Mutations in a minibinder against bacterial peptidyl-tRNA hydrolase

The target is bacterial peptidyl-tRNA hydrolase, an enzyme that frees tRNA from unfinished peptide chains. The site spans a strand and its neighboring loops, with helical residues and a second loop patch alongside. The binder is a 92-residue miniprotein that meets this surface mainly through its first two helices. All structures and binding effects here are computed, not measured.

Target sequence: MANDEPKQVIVVRKDLNMRRGKQIAQGAHASMKAILSEGCFMQSLQHSELVIPLTRPELQEWLEGRFTKVCVSVDSEQELLDIYQQAKDAGLICSLITDAGLTEFNGVPTNTVVAVGPAYPDDVNKITGHLKLL

Starting binder: DKKKEKEKKNFLKAMKAVAKYFKEHLQEFKEVAKEEGLDPEEVEKVLKENKKQFKKMMLKQIKNFVKKYDLSENKEELREALQEIIEIIEDV

Backbone model:
Amino acid sequence: MANDEPKQVIVVRKDLNMRRGKQIAQGAHASMKAILSEGCFMQSLQHSELVIPLTRPELQEWLEGRFTKVCVSVDSEQELLDIYQQAKDAGLICSLITDAGLTEFNGVPTNTVVAVGPAYPDDVNKITGHLKLL
Amino acid sequence: DKKKEKEKKNFLKAMKAVAKYFKEHLQEFKEVAKEEGLDPEEVEKVLKENKKQFKKMMLKQIKNFVKKYDLSENKEELREALQEIIEIIEDV
Repeated sequence: MANDEPKQVIVVRKDLNMRRGKQIAQGAHASMKAILSEGCFMQSLQHSELVIPLTRPELQEWLEGRFTKVCVSVDSEQELLDIYQQAKDAGLICSLITDAGLTEFNGVPTNTVVAVGPAYPDDVNKITGHLKLL
Repeated sequence: DKKKEKEKKNFLKAMKAVAKYFKEHLQEFKEVAKEEGLDPEEVEKVLKENKKQFKKMMLKQIKNFVKKYDLSENKEELREALQEIIEIIEDV
């Protein structure tokens, strides 16, 4: 009954009124950046390698499991940044996406999405559990 | 609680294993590059960049681990384990 599988929460600024395609792209960017930030690129003789050590059990479990993502919303930049800071202070995997603004924000760099996790519900719900579903 | 203690132990064990694996990977890379007759200066440049990227990544993970967990009851054990991991990383 209780689900304690790790999940990733994608926090989107609803106030920006991004078009559906942009929201999806920004969410994908946030999800990918969070994971890539746990690893590094290395060179081998015949190719490049991306190495992401699965040192956190929640990361390995998430990657090997249902790969659950939950999308929620905030209504301001300050709320978005507060969520991001809380995730960082808690030592969780997380990311902040700053869009260059070239397509929808008149050339102004804009903070759009935060990913929190993957993390166990006990860790991520403290930070995002009160937010409305997108 | 007991789940959090298991998470701490697993992290430290995994970090040590990853650091050791990376050190072995670099040694194997050097040996194969020599056998292939690759330019030693280019090989050393790649090794230096790989070491830099790996150290940066591992130190970031240690920093976040310290933020996530209350280390007060495990202070001596965790300090010794982290020092060993840091030595492996710096020796690379």

Each variant is compared with the baseline, the best design up to that point.

L38M changes a binder loop residue that rests against the target's Leu45. The model finds binding about as likely as before. Methionine keeps the contact, suggesting that either nonpolar side chain can cover this leucine.

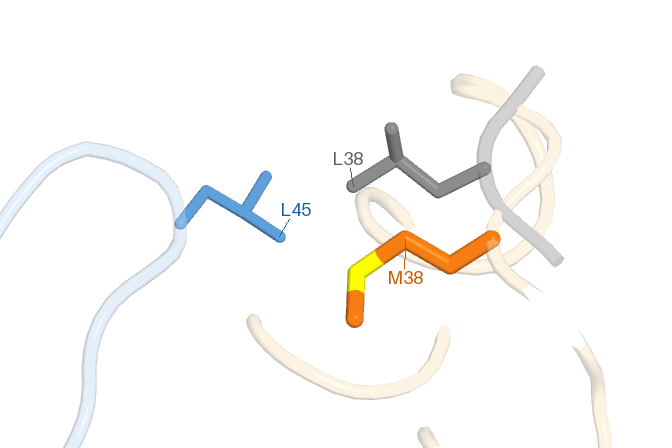
L38M beside the target's Leu45, with the old side chain in gray, the new one in orange and target residues in blue. Here and below, any dashes link polar atoms that lie close in one sampled model; the text follows the consensus of the predictions, so the two can differ.

E7R reverses the charge of a first-helix glutamate that lies against the target's Tyr120. It is predicted to destabilize the complex. Arginine finds no steady partner, the binder's Lys4 loses its salt bridge to the target's Asp123, and its Phe11 and Ala14 leave the target's Thr55. New contacts at the binder's His25 apparently do not compensate.

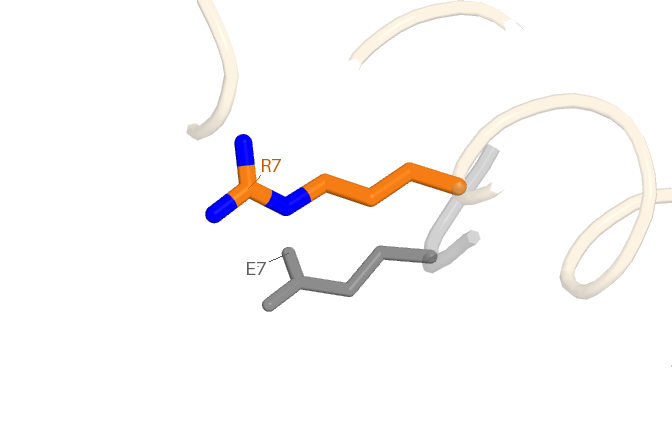
E7R, with the old binder laid onto the new pose and no target residue near enough to draw.

V32I enlarges a first-helix valine that touches the target's Leu45. Predicted stability is essentially unchanged. Isoleucine meets the same leucine, and its extra carbon brings no new partner.

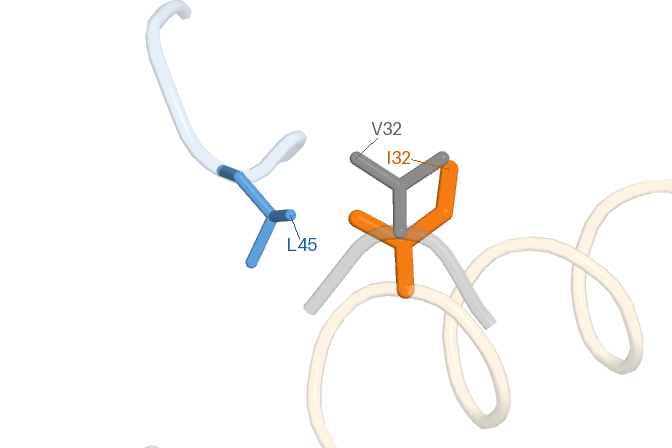
V32I beside the target's Leu45.

K3M replaces a lysine near the binder's N terminus that leans on the target's Tyr120. By the model, this variant is neither more nor less likely to bind. Methionine makes no lasting target contact, so the lysine's contact with the ring probably contributes little.

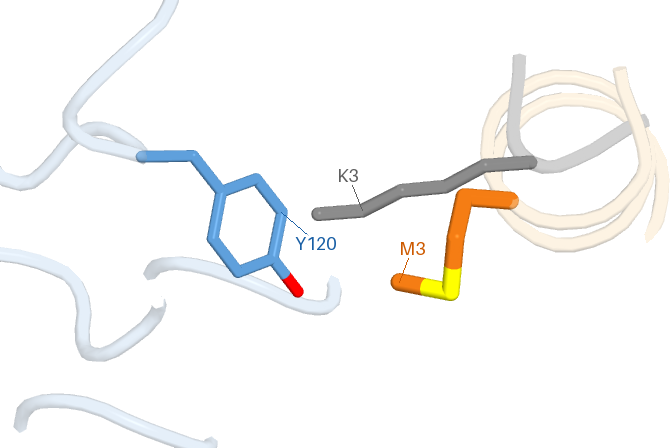
K3M and the target's Tyr120.

E7D shortens the binder glutamate beside the target's Tyr120 while keeping its charge. The variant is less likely to bind, by the model. Aspartate touches the target's Pro57 instead, and the salt bridge from binder Lys4 to target Asp123 disappears, although binder Lys60 gains one to target Glu38. The shorter side chain may be unable to reach the tyrosine.

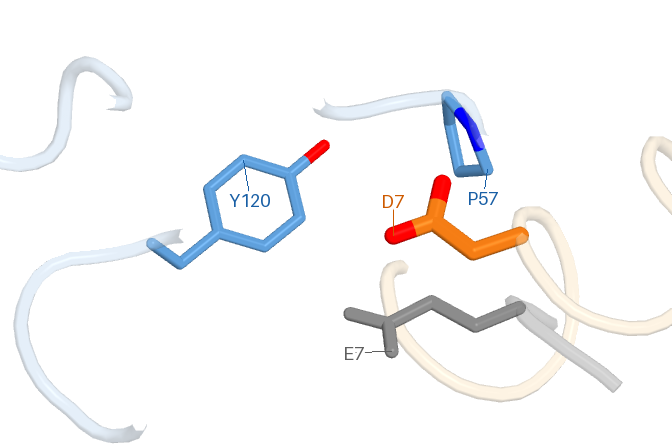
E7D with the target's Pro57 and Tyr120.

N64H puts a ring in place of a second-helix asparagine that sits against the target's Gly91. The prediction is a less stable complex. Histidine touches and hydrogen-bonds to the target's Arg56, but the binder's Met57 and Gln61 lose their contacts with the target's Glu38. Accommodating the ring may disturb the neighboring turns of the helix.

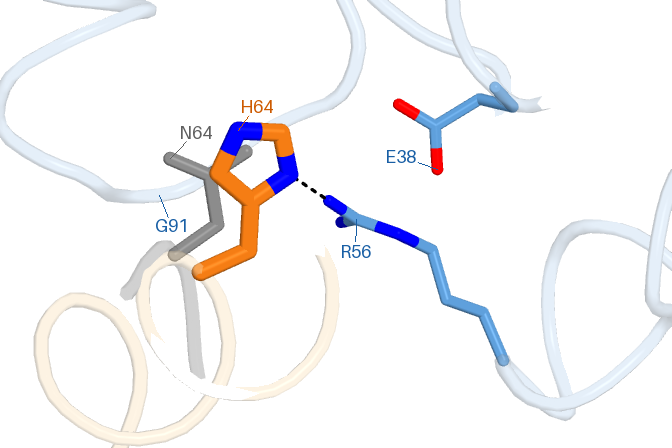
N64H among the target's Glu38, Arg56 and Gly91.

F11S trades a first-helix phenylalanine resting on the target's Thr55 for a small polar residue. This mutation is predicted to stabilize the complex and is carried into the baseline. Serine hydrogen-bonds to the backbone of Thr55, and the binder's Gln61 now also fits against that threonine, while its Met57 loses touch with the target's Glu38. An exposed loop backbone plausibly suits a hydroxyl better than a bulky ring.

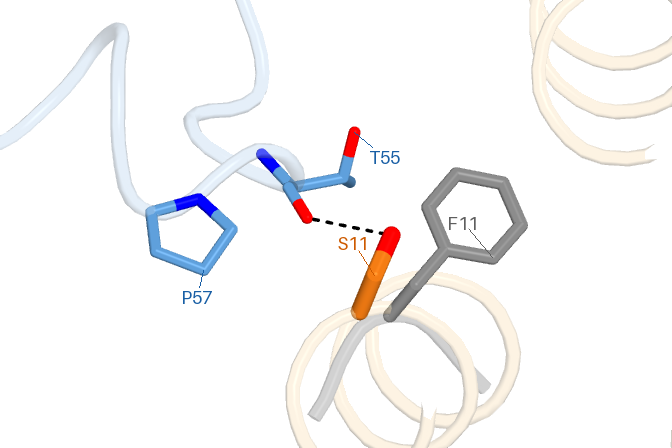
F11S with the target's Thr55 and Pro57.

M57E introduces a charge where a second-helix methionine covers the target's Gly39, Cys40 and Pro53. The model makes this variant less likely to bind than the F11S baseline. Glutamate touches the target's Glu38 and Gly39 but leaves Cys40 and Pro53. The likely costs are lost nonpolar contact and an acid placed next to another acid.

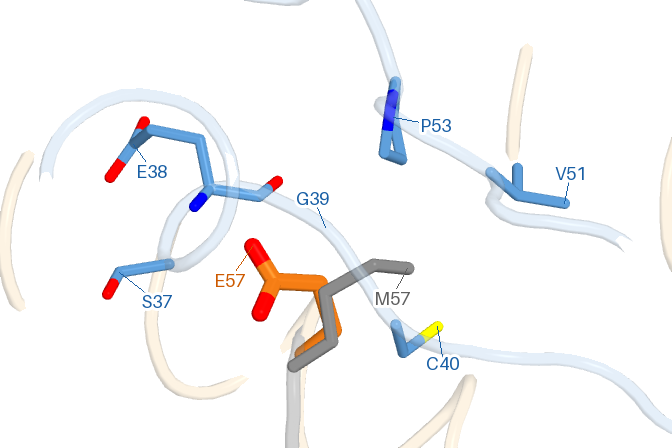
M57E with the target's Glu38, Gly39, Cys40 and Pro53.

F29Y adds a hydroxyl to a first-helix ring that contacts the target's Leu45. It has no clear effect on predicted stability. Tyrosine reaches the target's Ser44 as well as Leu45, but forms no hydrogen bond of its own, which may be why it offers no advantage.

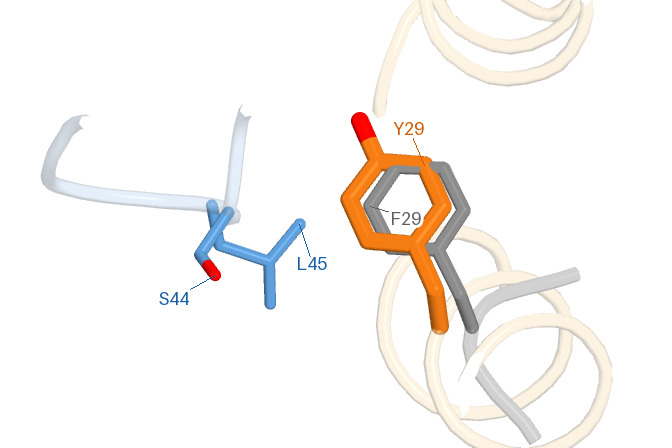
F29Y beside the target's Ser44 and Leu45.

Q61H replaces a second-helix glutamine that hydrogen-bonds to the target's Glu38 backbone and to Thr55, and also lies against that threonine. By the model, the variant is more likely to bind, and the baseline becomes F11S/Q61H. Histidine preserves these interactions and adds contact with the target's Pro53. Farther along, the binder's Lys67 gains a hydrogen bond to the target's Lys88 backbone. The ring probably helps by combining glutamine's hydrogen bonding with a flat face for the proline.

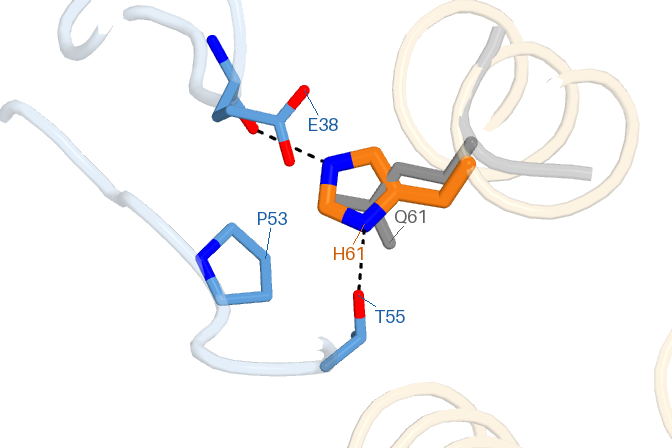
Q61H with the target's Glu38, Pro53 and Thr55.

N64G removes the binder side chain that touches the target's Gly91. The complex is predicted to be about as stable as the baseline. Glycine only grazes the target's Arg56 and Gly91, so the asparagine appears largely dispensable.

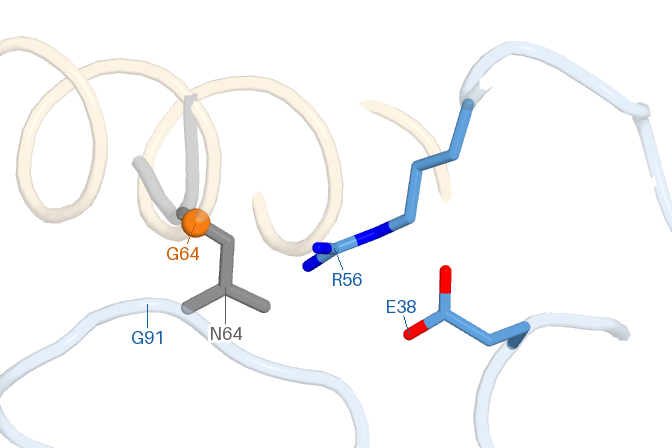
N64G among the target's Glu38, Arg56 and Gly91.

E7R is now applied to F11S/Q61H, where the binder's Glu7 touches the target's Tyr120 and sits near the like charges of its Glu58 and Asp123. This time the modelled likelihood of binding hardly moves. Arginine keeps Tyr120, reaches the target's Pro57 and forms a salt bridge with its Asp4, while binder Lys4 again loses target Asp123. One salt bridge may offset the other, showing how a mutation's effect can depend on its background.

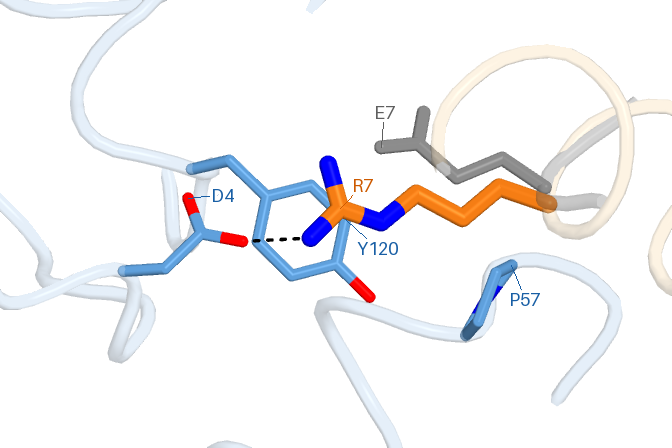
E7R with the target's Asp4, Pro57 and Tyr120.

N64H is also made on F11S/Q61H, replacing the binder asparagine next to the target's Gly91. It is again predicted to destabilize the complex. Histidine turns to the target's Arg56 and hydrogen-bonds to it as before. Since glycine is tolerated, added bulk is a likelier cause than the loss of asparagine.

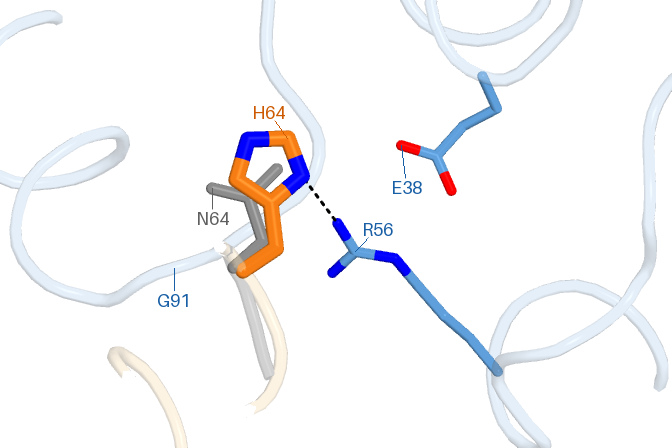
N64H on F11S/Q61H, with the target's Glu38, Arg56 and Gly91.

K68L removes the charge of a second-helix lysine that forms salt bridges with the target's Glu58 and Asp123, touches its Leu92 and lies near its positively charged Arg56. The variant is far less likely to bind, by the model. Leucine holds no steady contact, the binder shifts on the target, and the binder's Lys3 and Lys4 lose their salt bridges too. The lysine probably anchors this end of the interface, with attraction to the acids outweighing repulsion from the arginine.

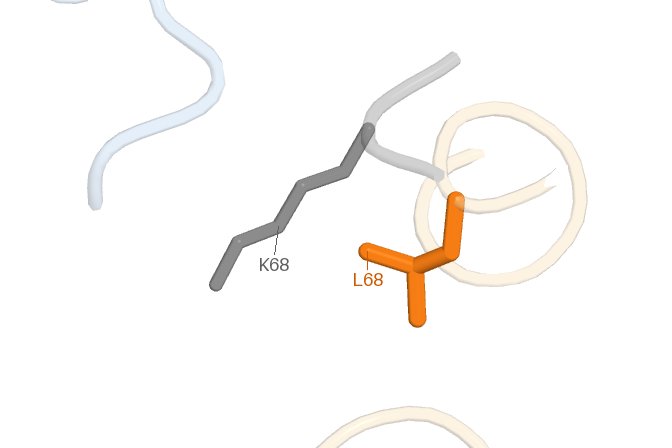
K68L, with the old binder laid onto the new pose and no target residue within drawing range.

N50D turns a second-helix amide into an acid, at a position that touches the target's Met42 and hydrogen-bonds to its Gln43 backbone. A large destabilization is predicted. Aspartate keeps both contacts and adds hydrogen bonds to the target's Ser44, so the contacts do not explain the result. One possibility is the cost of partly burying a charge with no opposite charge to pair with.

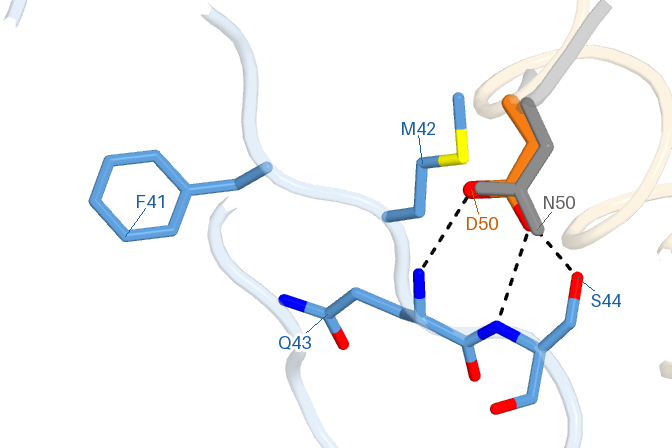
N50D with the target's Met42, Gln43 and Ser44.

V46I lengthens a second-helix valine that meets the target's Gln43. The model sees little difference in stability. Isoleucine also reaches the target's Leu45, but extra nonpolar contact there seems to add little.

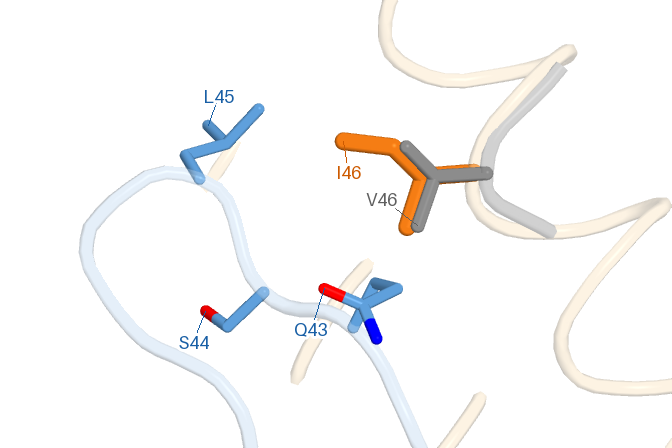
V46I beside the target's Gln43, Ser44 and Leu45.

K67W places a large aromatic residue where a second-helix lysine hydrogen-bonds to the target's Lys88 backbone and touches its Gly91. Binding becomes much less likely in the model. Tryptophan keeps the Gly91 contact but loses the hydrogen bond, and the binder's Lys3 and Lys4 lose their salt bridges. The rigid ring may fit this spot poorly and displace the neighboring helix.

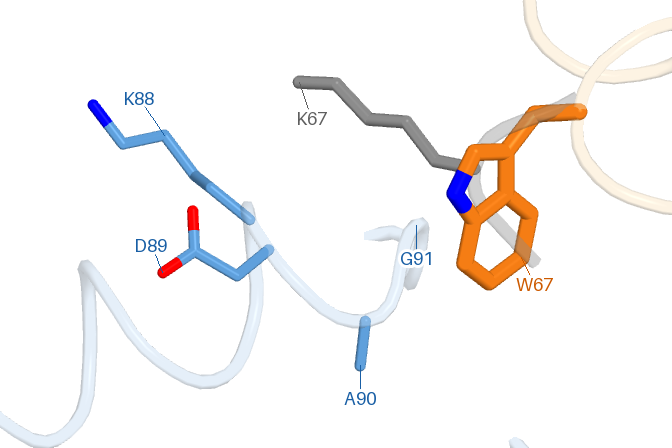
K67W with the target's Lys88, Asp89, Ala90 and Gly91.

Q53N shortens a second-helix glutamine lying against the target's Cys40. Predicted stability stays about level. Asparagine retains that contact and adds a hydrogen bond to the target's Phe41 backbone, perhaps merely replacing one with water.

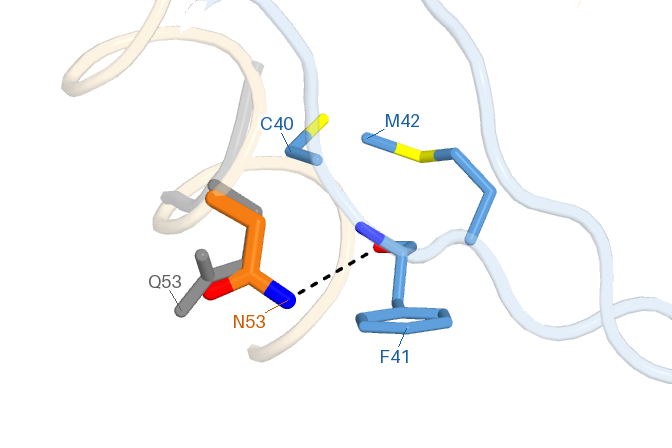
Q53N with the target's Cys40, Phe41 and Met42.

The best design overall is F11S/Q61H. It has a confidently modelled interface and is predicted to form a more stable complex than the starting binder.

Final binder: DKKKEKEKKNSLKAMKAVAKYFKEHLQEFKEVAKEEGLDPEEVEKVLKENKKQFKKMMLKHIKNFVKKYDLSENKEELREALQEIIEIIEDV

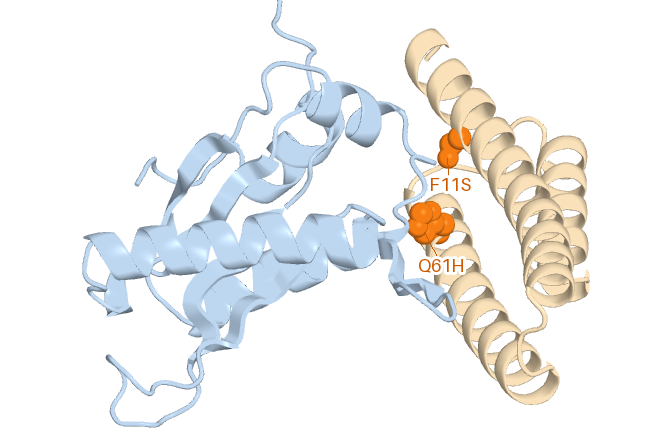
The final complex, with the target in pale blue, the binder in pale orange and the mutated side chains as orange spheres.

Against this target, the predictions favor a close, partly polar fit around its Pro53 and Thr55. That means a small hydrogen-bonding residue at binder position 11, and a histidine at 61 that can hydrogen-bond while covering the proline. Along the target's strand, they favor nonpolar methionine at binder position 57, over Cys40 and Pro53, and a neutral amide at 50, beside Met42 and Gln43. Acids are best avoided at both. Lysine is favored at binder position 68, facing the target's Glu58 and Asp123, and at 67, reaching its Lys88 backbone.

The predictions argue against bulky rings at binder positions 64 and 67 and against shortening the binder's Glu7, where arginine is at best neutral. The binder positions around the target's Leu45 accept conservative changes without predicted gain. An added hydrogen bond is not enough by itself, since the variants at binder positions 50, 53 and 64 that gain one are predicted to bind no better, and often worse.